A helical tyrosine lay amid the binding site, beside an exposed strand whose backbone was available for pairing. The target was a NO VEIN domain-containing protein from Actinomycetes, and the binder was a 79-residue minibinder.

Target sequence: MAEPRRRRPGRGYRLNTAERLAIEQHAVRLACQYLEELQFTTIKDVGSTESYDIDARKEGQRLYVEVKGTVSAGAEVILTKAEVDLHKACYPNTALIVVHSITLARGEKPVASGGILTVISPWAPGDAALTPIAYRYAVEGH

Starting binder sequence: MEPRYWIRFPRFEPDAVFDLELVELDADGRVVATARLTAVERDADGRPTAFRMELTNPERFSPGFLRYARDRVRAFLRR

The two are predicted to dock like this:
């Protein structure tokens, strides 16, 4: 029996590691430019190898920013439980930035460019908008 | 000639939905970039408490355009 698939897998389904990294780095660069223009200070060193979390600060204000990049139209993004929990706990000092419709020049060194930057702020993911996609299963006898 | 800005309202609902489009033009009057702002959450009094902002050509917006968009969001959040 074939397992169910996403009926319209995005281009990200076929991306290799270097391509995903190029897309993510491009999205973070644009997010940082946006935040710098709004006079936030950018702080790195949070979290995932898959995406950046930005701790942005200005004048005693702190903003926790989740950044997602995609070549798709960005109708949905993947979040970890930790990301969901953090943004619920830190609301309303939170934002989601999705850079979607990123152009990817594939090759030996992929290059990401363009995109449309979407900001939602303050942001916390609502339970009705979340669909679980993975479970951790403890294997008997370990 | 310097880029110009204006505001478009693609749909108006006086009390229910606010939808705002800021437009940056080049010297020939062509649209080079837009920022669209939409209220996505409201409090019990109907005032917007969260916004979605969507920026086309985010690498090309002038600094004044982004600050103008921020000030519009802040104004709505304080109402």
């Amino acid at each position: 029996m074939a397992e169910p698939r996403r009926r319209r897998p995005g281009r990200g389904y076929r991306l290799n590691t270097a391509e995903r990294l190029a897309i993510e780095q491009h999205a973070v660069r644009l997010a940082c430019q946006y935040l710098e223009e709004l006079q936030f200070t950018t702080i790195k060193d949070v979290g995932s190898t898959e995406s950046y979390d930005i701790d942005a600060r200005k004048e005693g204000q702190r903003l926790y920013v989740e950044v997602k990049g995609t070549v798709s139209a960005g109708a949905e993004v993947i979040l970890t439980k930790a990301e969901v929990d953090l943004h619920k706990a830190c609301y309303p000092n939170t934002a989601l930035i999705v850079v979607h419709s990123i152009t990817l020049a594939r090759g030996e060194k992929p290059v990401a460019s363009g995109g449309i930057l979407t900001v939602i702020s303050p942001w916390a993911p609502g339970d009705a908008a979340l669909t679980p996609i993975a479970y951790r299963y403890a294997v008997e006898g370990h | 000639m310097e880029p110009r800005y204006w505001i478009r309202f693609p749909r108006f609902e006086p009390d229910a939905v606010f939808d705002l489009e800021l437009v940056e033009l080049d010297a020939d009057g062509r649209v080079v970039a837009t920022a669209r702002l939409t209220a996505v959450e409201r409090d019990a009094d109907g005032r917007p408490t969260a916004f979605r902002m969507e920026l086309t050509n985010p690498e090309r917006f002038s600094p004044g355009f982004l600050r103008y968009a921020r000030d519009r969001v802040r104004a709505f959040l304080r109402r």

All structures and effects on binding were computed rather than measured, each outcome reflecting how the predicted interface was rated.

Initially, the binder's fourth strand paired with target Leu117, Val119 and Ser121, while the following loop and helix met the target helix bearing that tyrosine, Tyr34. Each mutant was made from the template, the best design so far. Edited positions always belong to the binder.

## Mutant 1: position 50

For the alanine 50 to glutamate mutant, predicted binding deteriorated sharply. Ala50, on the fourth strand, had rested against target Pro122, and the mutant could not be placed reliably. A long, charged side chain probably suited this nonpolar contact poorly.

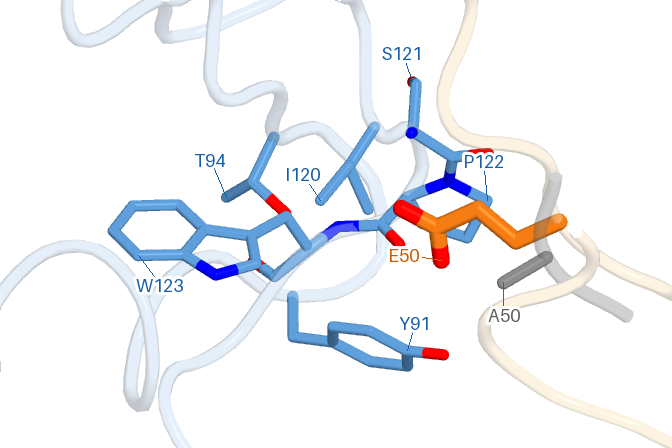
Alanine 50 (gray) to glutamate (orange), overlaid on the template pose, with target Tyr91, Ser121 and Pro122 in blue. These views use one predicted model apiece and draw its polar contacts as dashes; the text counts only contacts that most of the models share.

## Mutant 2: position 55

Leucine 55 to serine was a large predicted regression from the template. Leu55 had met target Leu117 through both backbone hydrogen bonding and side-chain packing. Serine retains the backbone groups, so the absence of a dependable pose suggested that the hydrophobic side chain mattered.

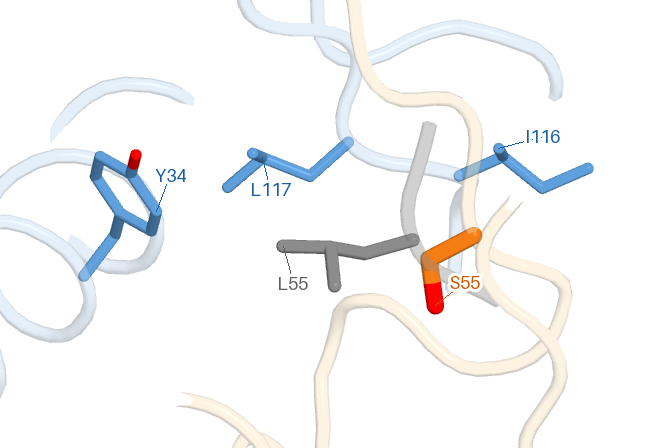
Leucine 55 to serine, overlaid on the template pose, with target Tyr34, Ile116 and Leu117.

## Mutant 3: position 74

Arginine 74 to aspartate was predicted to be affinity-enhancing. Arg74, on the binder helix, had held a positive charge near target Lys58. Asp74 made no persistent target contact, so relief of repulsion was a likelier explanation than a new salt bridge. This mutant became the template.

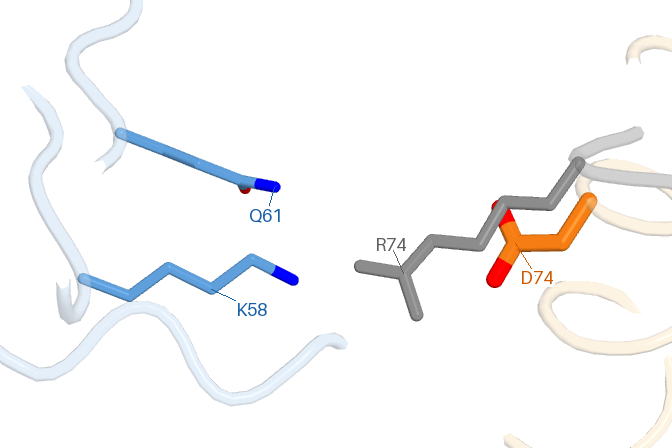
Arginine 74 to aspartate, with target Lys58 and Gln61.

## Mutant 4: position 19

With aspartate 19 to glutamate, modelled binding remained about the same. Neither acid engaged the target from this second-strand position. Elsewhere, binder Glu59 traded packing on target His26 for a salt bridge with Arg29 and contact with Leu30. The edit was not kept.

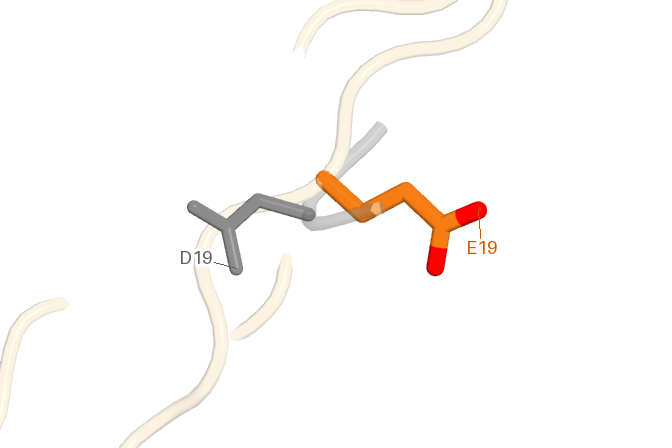
Aspartate 19 to glutamate, with no target residue near enough to draw.

## Mutant 5: positions 55, 58, 59 and 63

Leucine 55 to proline, proline 58 to histidine, glutamate 59 to glutamine and proline 63 to serine together gave a large computed regression. In the template's loop, Pro58 had touched target Leu30, Gly115 and Leu117, Glu59 had met His26 and Gly114, and Pro63 had met Glu37. No reliable pose emerged. Proline lacks an amide hydrogen and may have broken the strand pairing at position 55, although no edit was isolated.

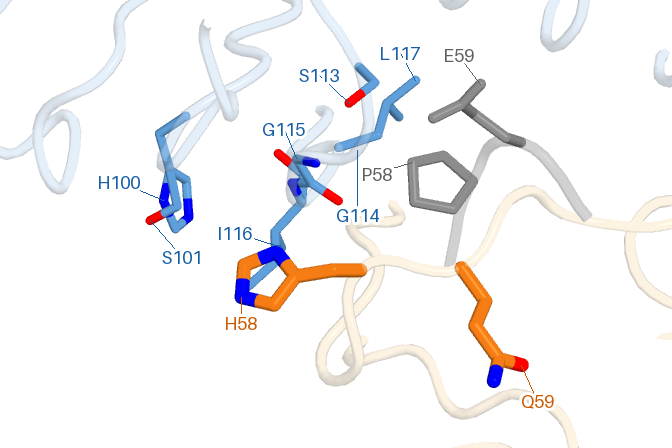
Proline 58 to histidine and glutamate 59 to glutamine, overlaid on the template pose, with target Gly114, Gly115 and Leu117.

## Mutant 6: positions 22, 53, 55 and 70

The combination of leucine 22 to isoleucine, methionine 53 to aspartate, leucine 55 to serine and arginine 70 to alanine was predicted to be strongly affinity-reducing. Met53 had paired with target Val119 and Arg70 had leaned on target Leu38, while Leu22 had no lasting contact. The mutant's placement was uncertain. Ser55, already damaging alone, could have sufficed.

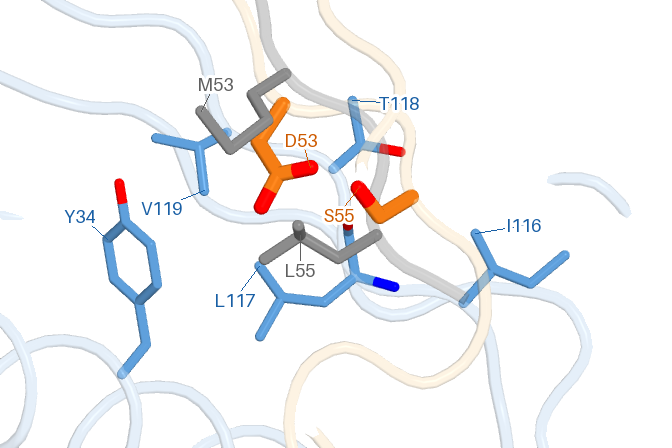
Leucine 55 to serine and methionine 53 to aspartate, overlaid on the template pose, with target Tyr34, Leu117 and Val119.

## Mutant 7: positions 52, 53, 61 and 66

With arginine 52 to histidine, methionine 53 to valine, phenylalanine 61 to glutamine and leucine 66 to asparagine, expected binding fell steeply. Arg52 had lain across target Thr118 and Ile120, and the helical Leu66 against target Tyr34 and Glu37. Poorer packing at either site might explain the ill-defined complex, but the four effects could not be separated.

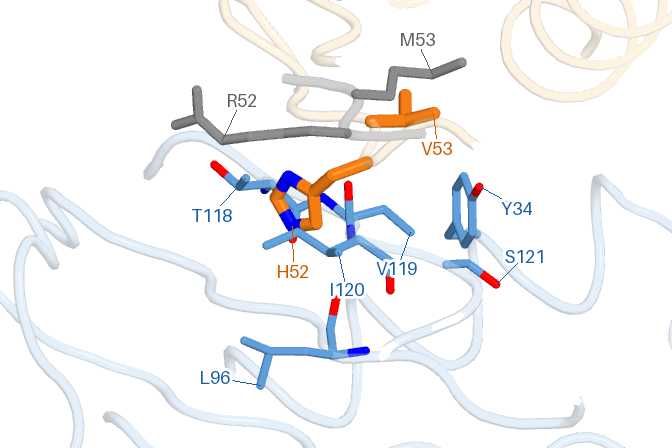
Methionine 53 to valine and arginine 52 to histidine, overlaid on the template pose, with target Thr118, Val119 and Ile120.

## Mutant 8: positions 51, 54, 55 and 61

Phenylalanine 51 to asparagine, glutamate 54 to phenylalanine, leucine 55 to valine and phenylalanine 61 to glycine amounted to a major predicted regression. Phe51 had packed against target Val119 and Ser121, while Glu54 had hydrogen-bonded to target His100 and touched Ile116. With much of the pairing strand altered, the binder found no convincing position, and no single edit could be blamed.

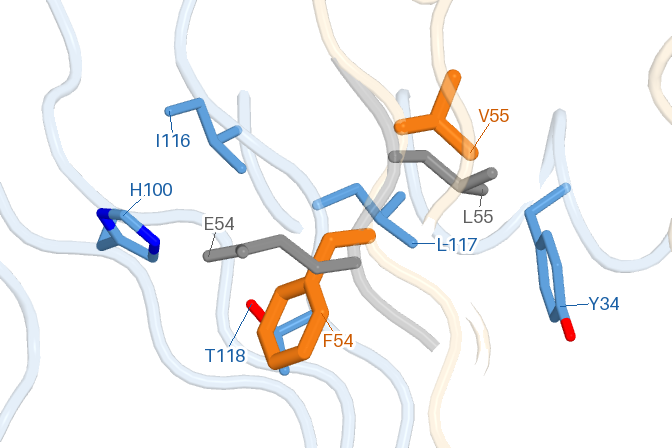
Glutamate 54 to phenylalanine and leucine 55 to valine, overlaid on the template pose, with target His100, Ile116 and Leu117.

## Mutant 9: position 51

Phenylalanine 51 to glutamate was computed to be strongly affinity-reducing. Besides packing, Phe51 had hydrogen-bonded to the backbone of target Ser121. The mutant gave no trustworthy pose, perhaps because a carboxylate could not replace the ring's nonpolar support for this end of the strand.

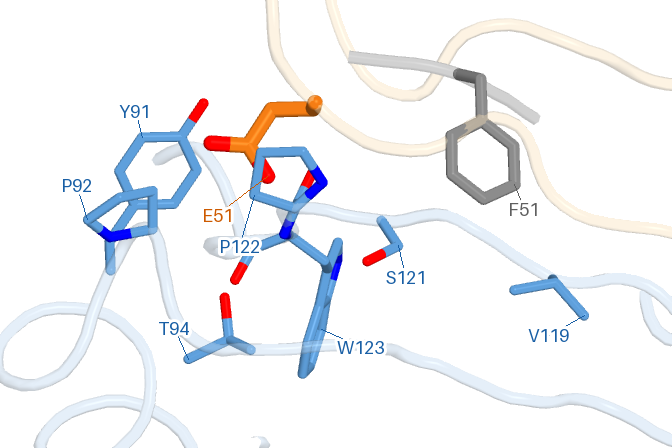
Phenylalanine 51 to glutamate, overlaid on the template pose, with target Val119, Ser121 and Pro122.

## Mutant 10: position 53

For methionine 53 to isoleucine, predicted binding was essentially unchanged. Ile53 preserved the backbone pairing with target Val119, suggesting that another hydrophobic residue could serve here. Binder Gly64 and Arg67 gained contacts with target Glu37 as Pro63 lost its own, and Arg67 also reached Gln39. The template was retained.

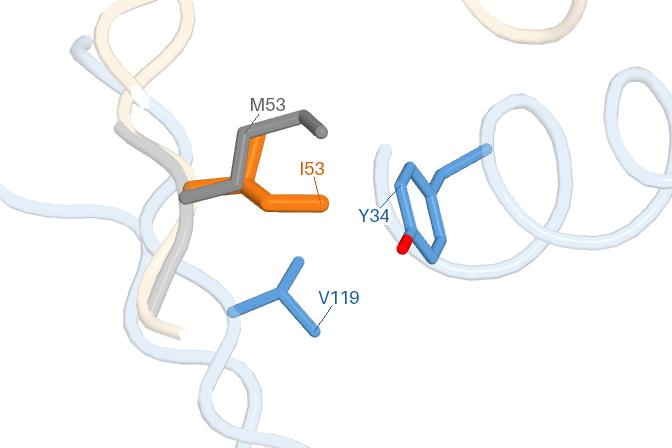
Methionine 53 to isoleucine, with target Tyr34 and Val119.

## Mutant 11: position 52

Arginine 52 to tyrosine was a large modelled regression from the template. Arg52 had covered target Thr118 and Ile120, whereas the mutant could not be positioned with confidence. A flexible chain may have fitted this surface better than a rigid ring, consistent with the histidine in mutant 7, though the lost charge could also have mattered.

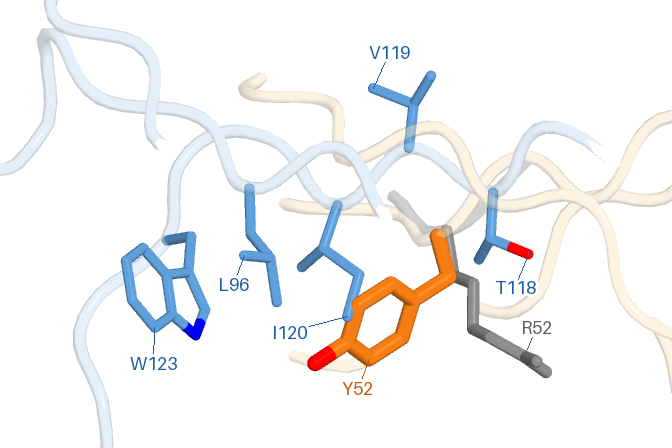
Arginine 52 to tyrosine, overlaid on the template pose, with target Thr118, Ile120 and Trp123.

## Mutant 12: positions 10, 19, 35 and 61

Proline 10 to serine, aspartate 19 to glutamate, alanine 35 to leucine and phenylalanine 61 to leucine were jointly predicted to be affinity-enhancing. The first three lay on strands without lasting target contact, and the loop residue Phe61 had only grazed target Gln33. None of the new residues engaged the target steadily.

Elsewhere, binder Met53 gained packing on target Val119, and Gly64 and Arg67 gained hydrogen bonds to target Glu37. Binder Leu55 and Pro63 lost contact with Tyr34 and Glu37, respectively. The benefit appeared indirect and could not be assigned to one edit. All four entered the template.

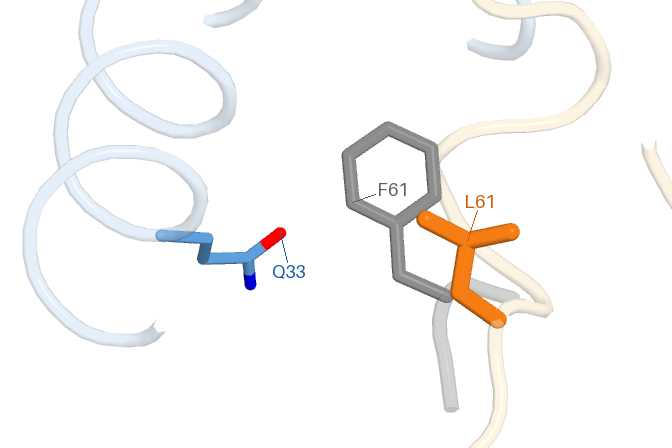
Phenylalanine 61 to leucine, with target Gln33.

## Mutant 13: position 9

With phenylalanine 9 to asparagine, predicted binding improved. Neither side chain made stable target contact from the first strand. Binder Leu61 now packed against target Glu37, while Gly64 lost its hydrogen bond to that residue, shifts that did not clearly explain the gain. The edit was carried forward.

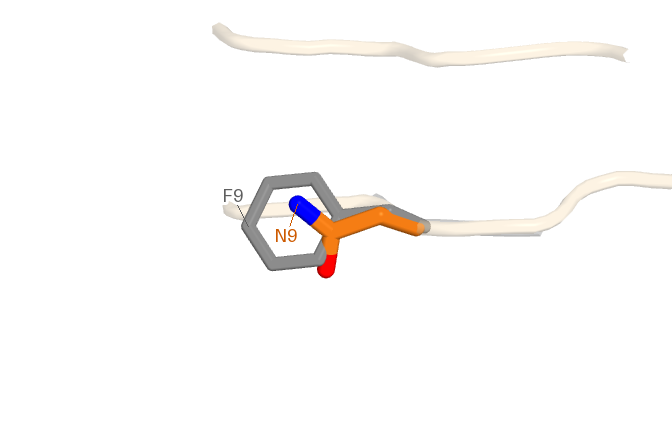
Phenylalanine 9 to asparagine, with no target residue near enough to draw.

## Mutant 14: position 66

Leucine 66 to lysine was a predicted regression from the template. Lys66 still touched target Glu37 but no longer packed on Tyr34, whose ring probably favored a nonpolar partner. The binder loop also lost contacts with target Gly115, His26 and Glu37, while gaining contact with Leu30.

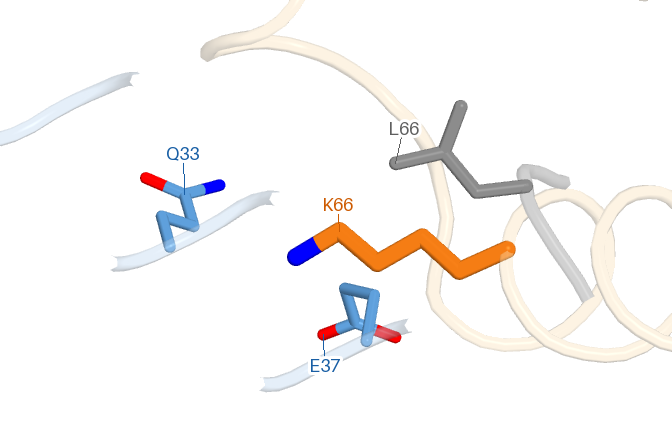
Leucine 66 to lysine, with the template overlaid on the mutant pose beside target Gln33 and Glu37.

## Mutant 15: position 66

Leucine 66 to aspartate was computed to be strongly affinity-reducing. Like lysine, aspartate kept contact with target Glu37 and lost Tyr34. It also set a negative charge beside Glu37, which may explain the heavier penalty. New packing between binder Thr56 and target Ile116 did not compensate.

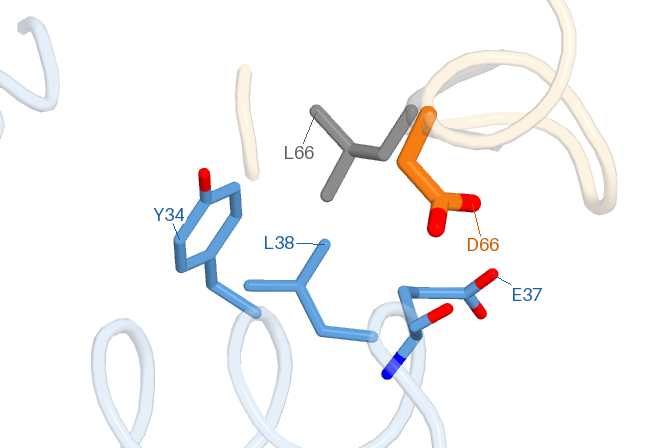
Leucine 66 to aspartate, with target Tyr34, Glu37 and Leu38.

## Mutant 16: position 70

For arginine 70 to leucine, modelled binding deteriorated greatly. In the template, this helical arginine had merely brushed target Gln39, yet the mutant had no well-defined pose. So slight a contact did not account for the loss.

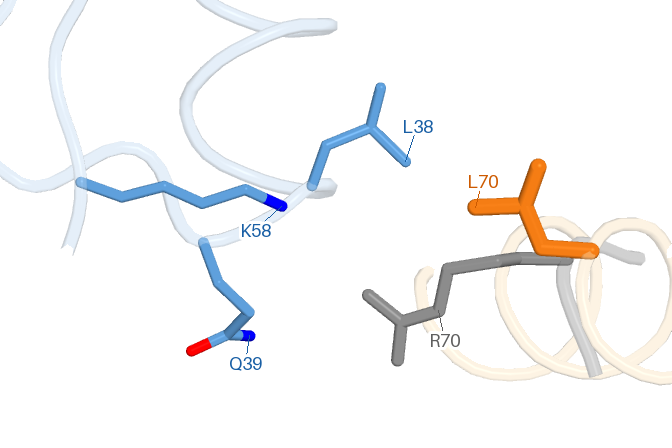
Arginine 70 to leucine, with target Leu38, Gln39 and Lys58.

## Final design and target preferences

Mutant 13 was the best design, with a confidently modelled interface and far better predicted binding than the start. It carried phenylalanine 9 to asparagine, proline 10 to serine, aspartate 19 to glutamate, alanine 35 to leucine, phenylalanine 61 to leucine and arginine 74 to aspartate.

Final binder sequence: MEPRYWIRNSRFEPDAVFELELVELDADGRVVATLRLTAVERDADGRPTAFRMELTNPERLSPGFLRYARDRVDAFLRR

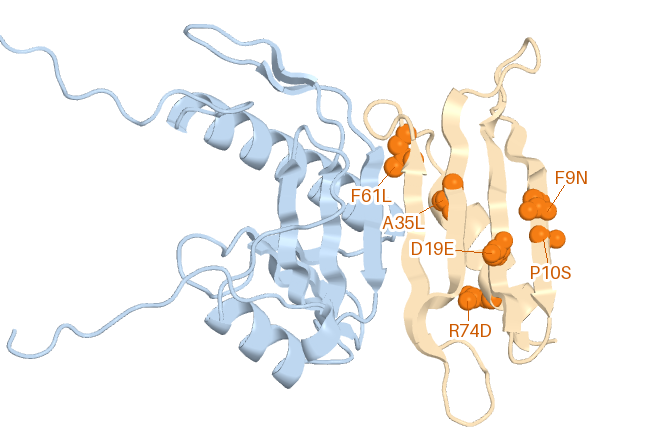
The final complex, with the target in pale blue, the binder in pale orange and side chains differing from the start as orange spheres.

The predictions favored a binder strand, positions 50 to 55, paired with the backbone of target Leu117, Val119 and Ser121. Among the residues tried, they preferred a small alanine at 50, an aromatic ring at 51, a flexible arginine at 52, hydrophobic methionine or isoleucine at 53, and leucine at 55. Binder Glu54, Pro58 and Glu59 extended the interface, and Arg67 formed a salt bridge with target Glu37, although none was edited alone.

On the binder helix, the predictions favored a nonpolar leucine at 66 against target Tyr34, arginine over leucine at 70, and aspartate over arginine at 74 near target Lys58. They disfavored acids at 50, 51 and 66, lysine at 66, tyrosine at 52 and serine at 55. Every predicted gain came from editing the margins of the interface or beyond while leaving the pairing strand intact.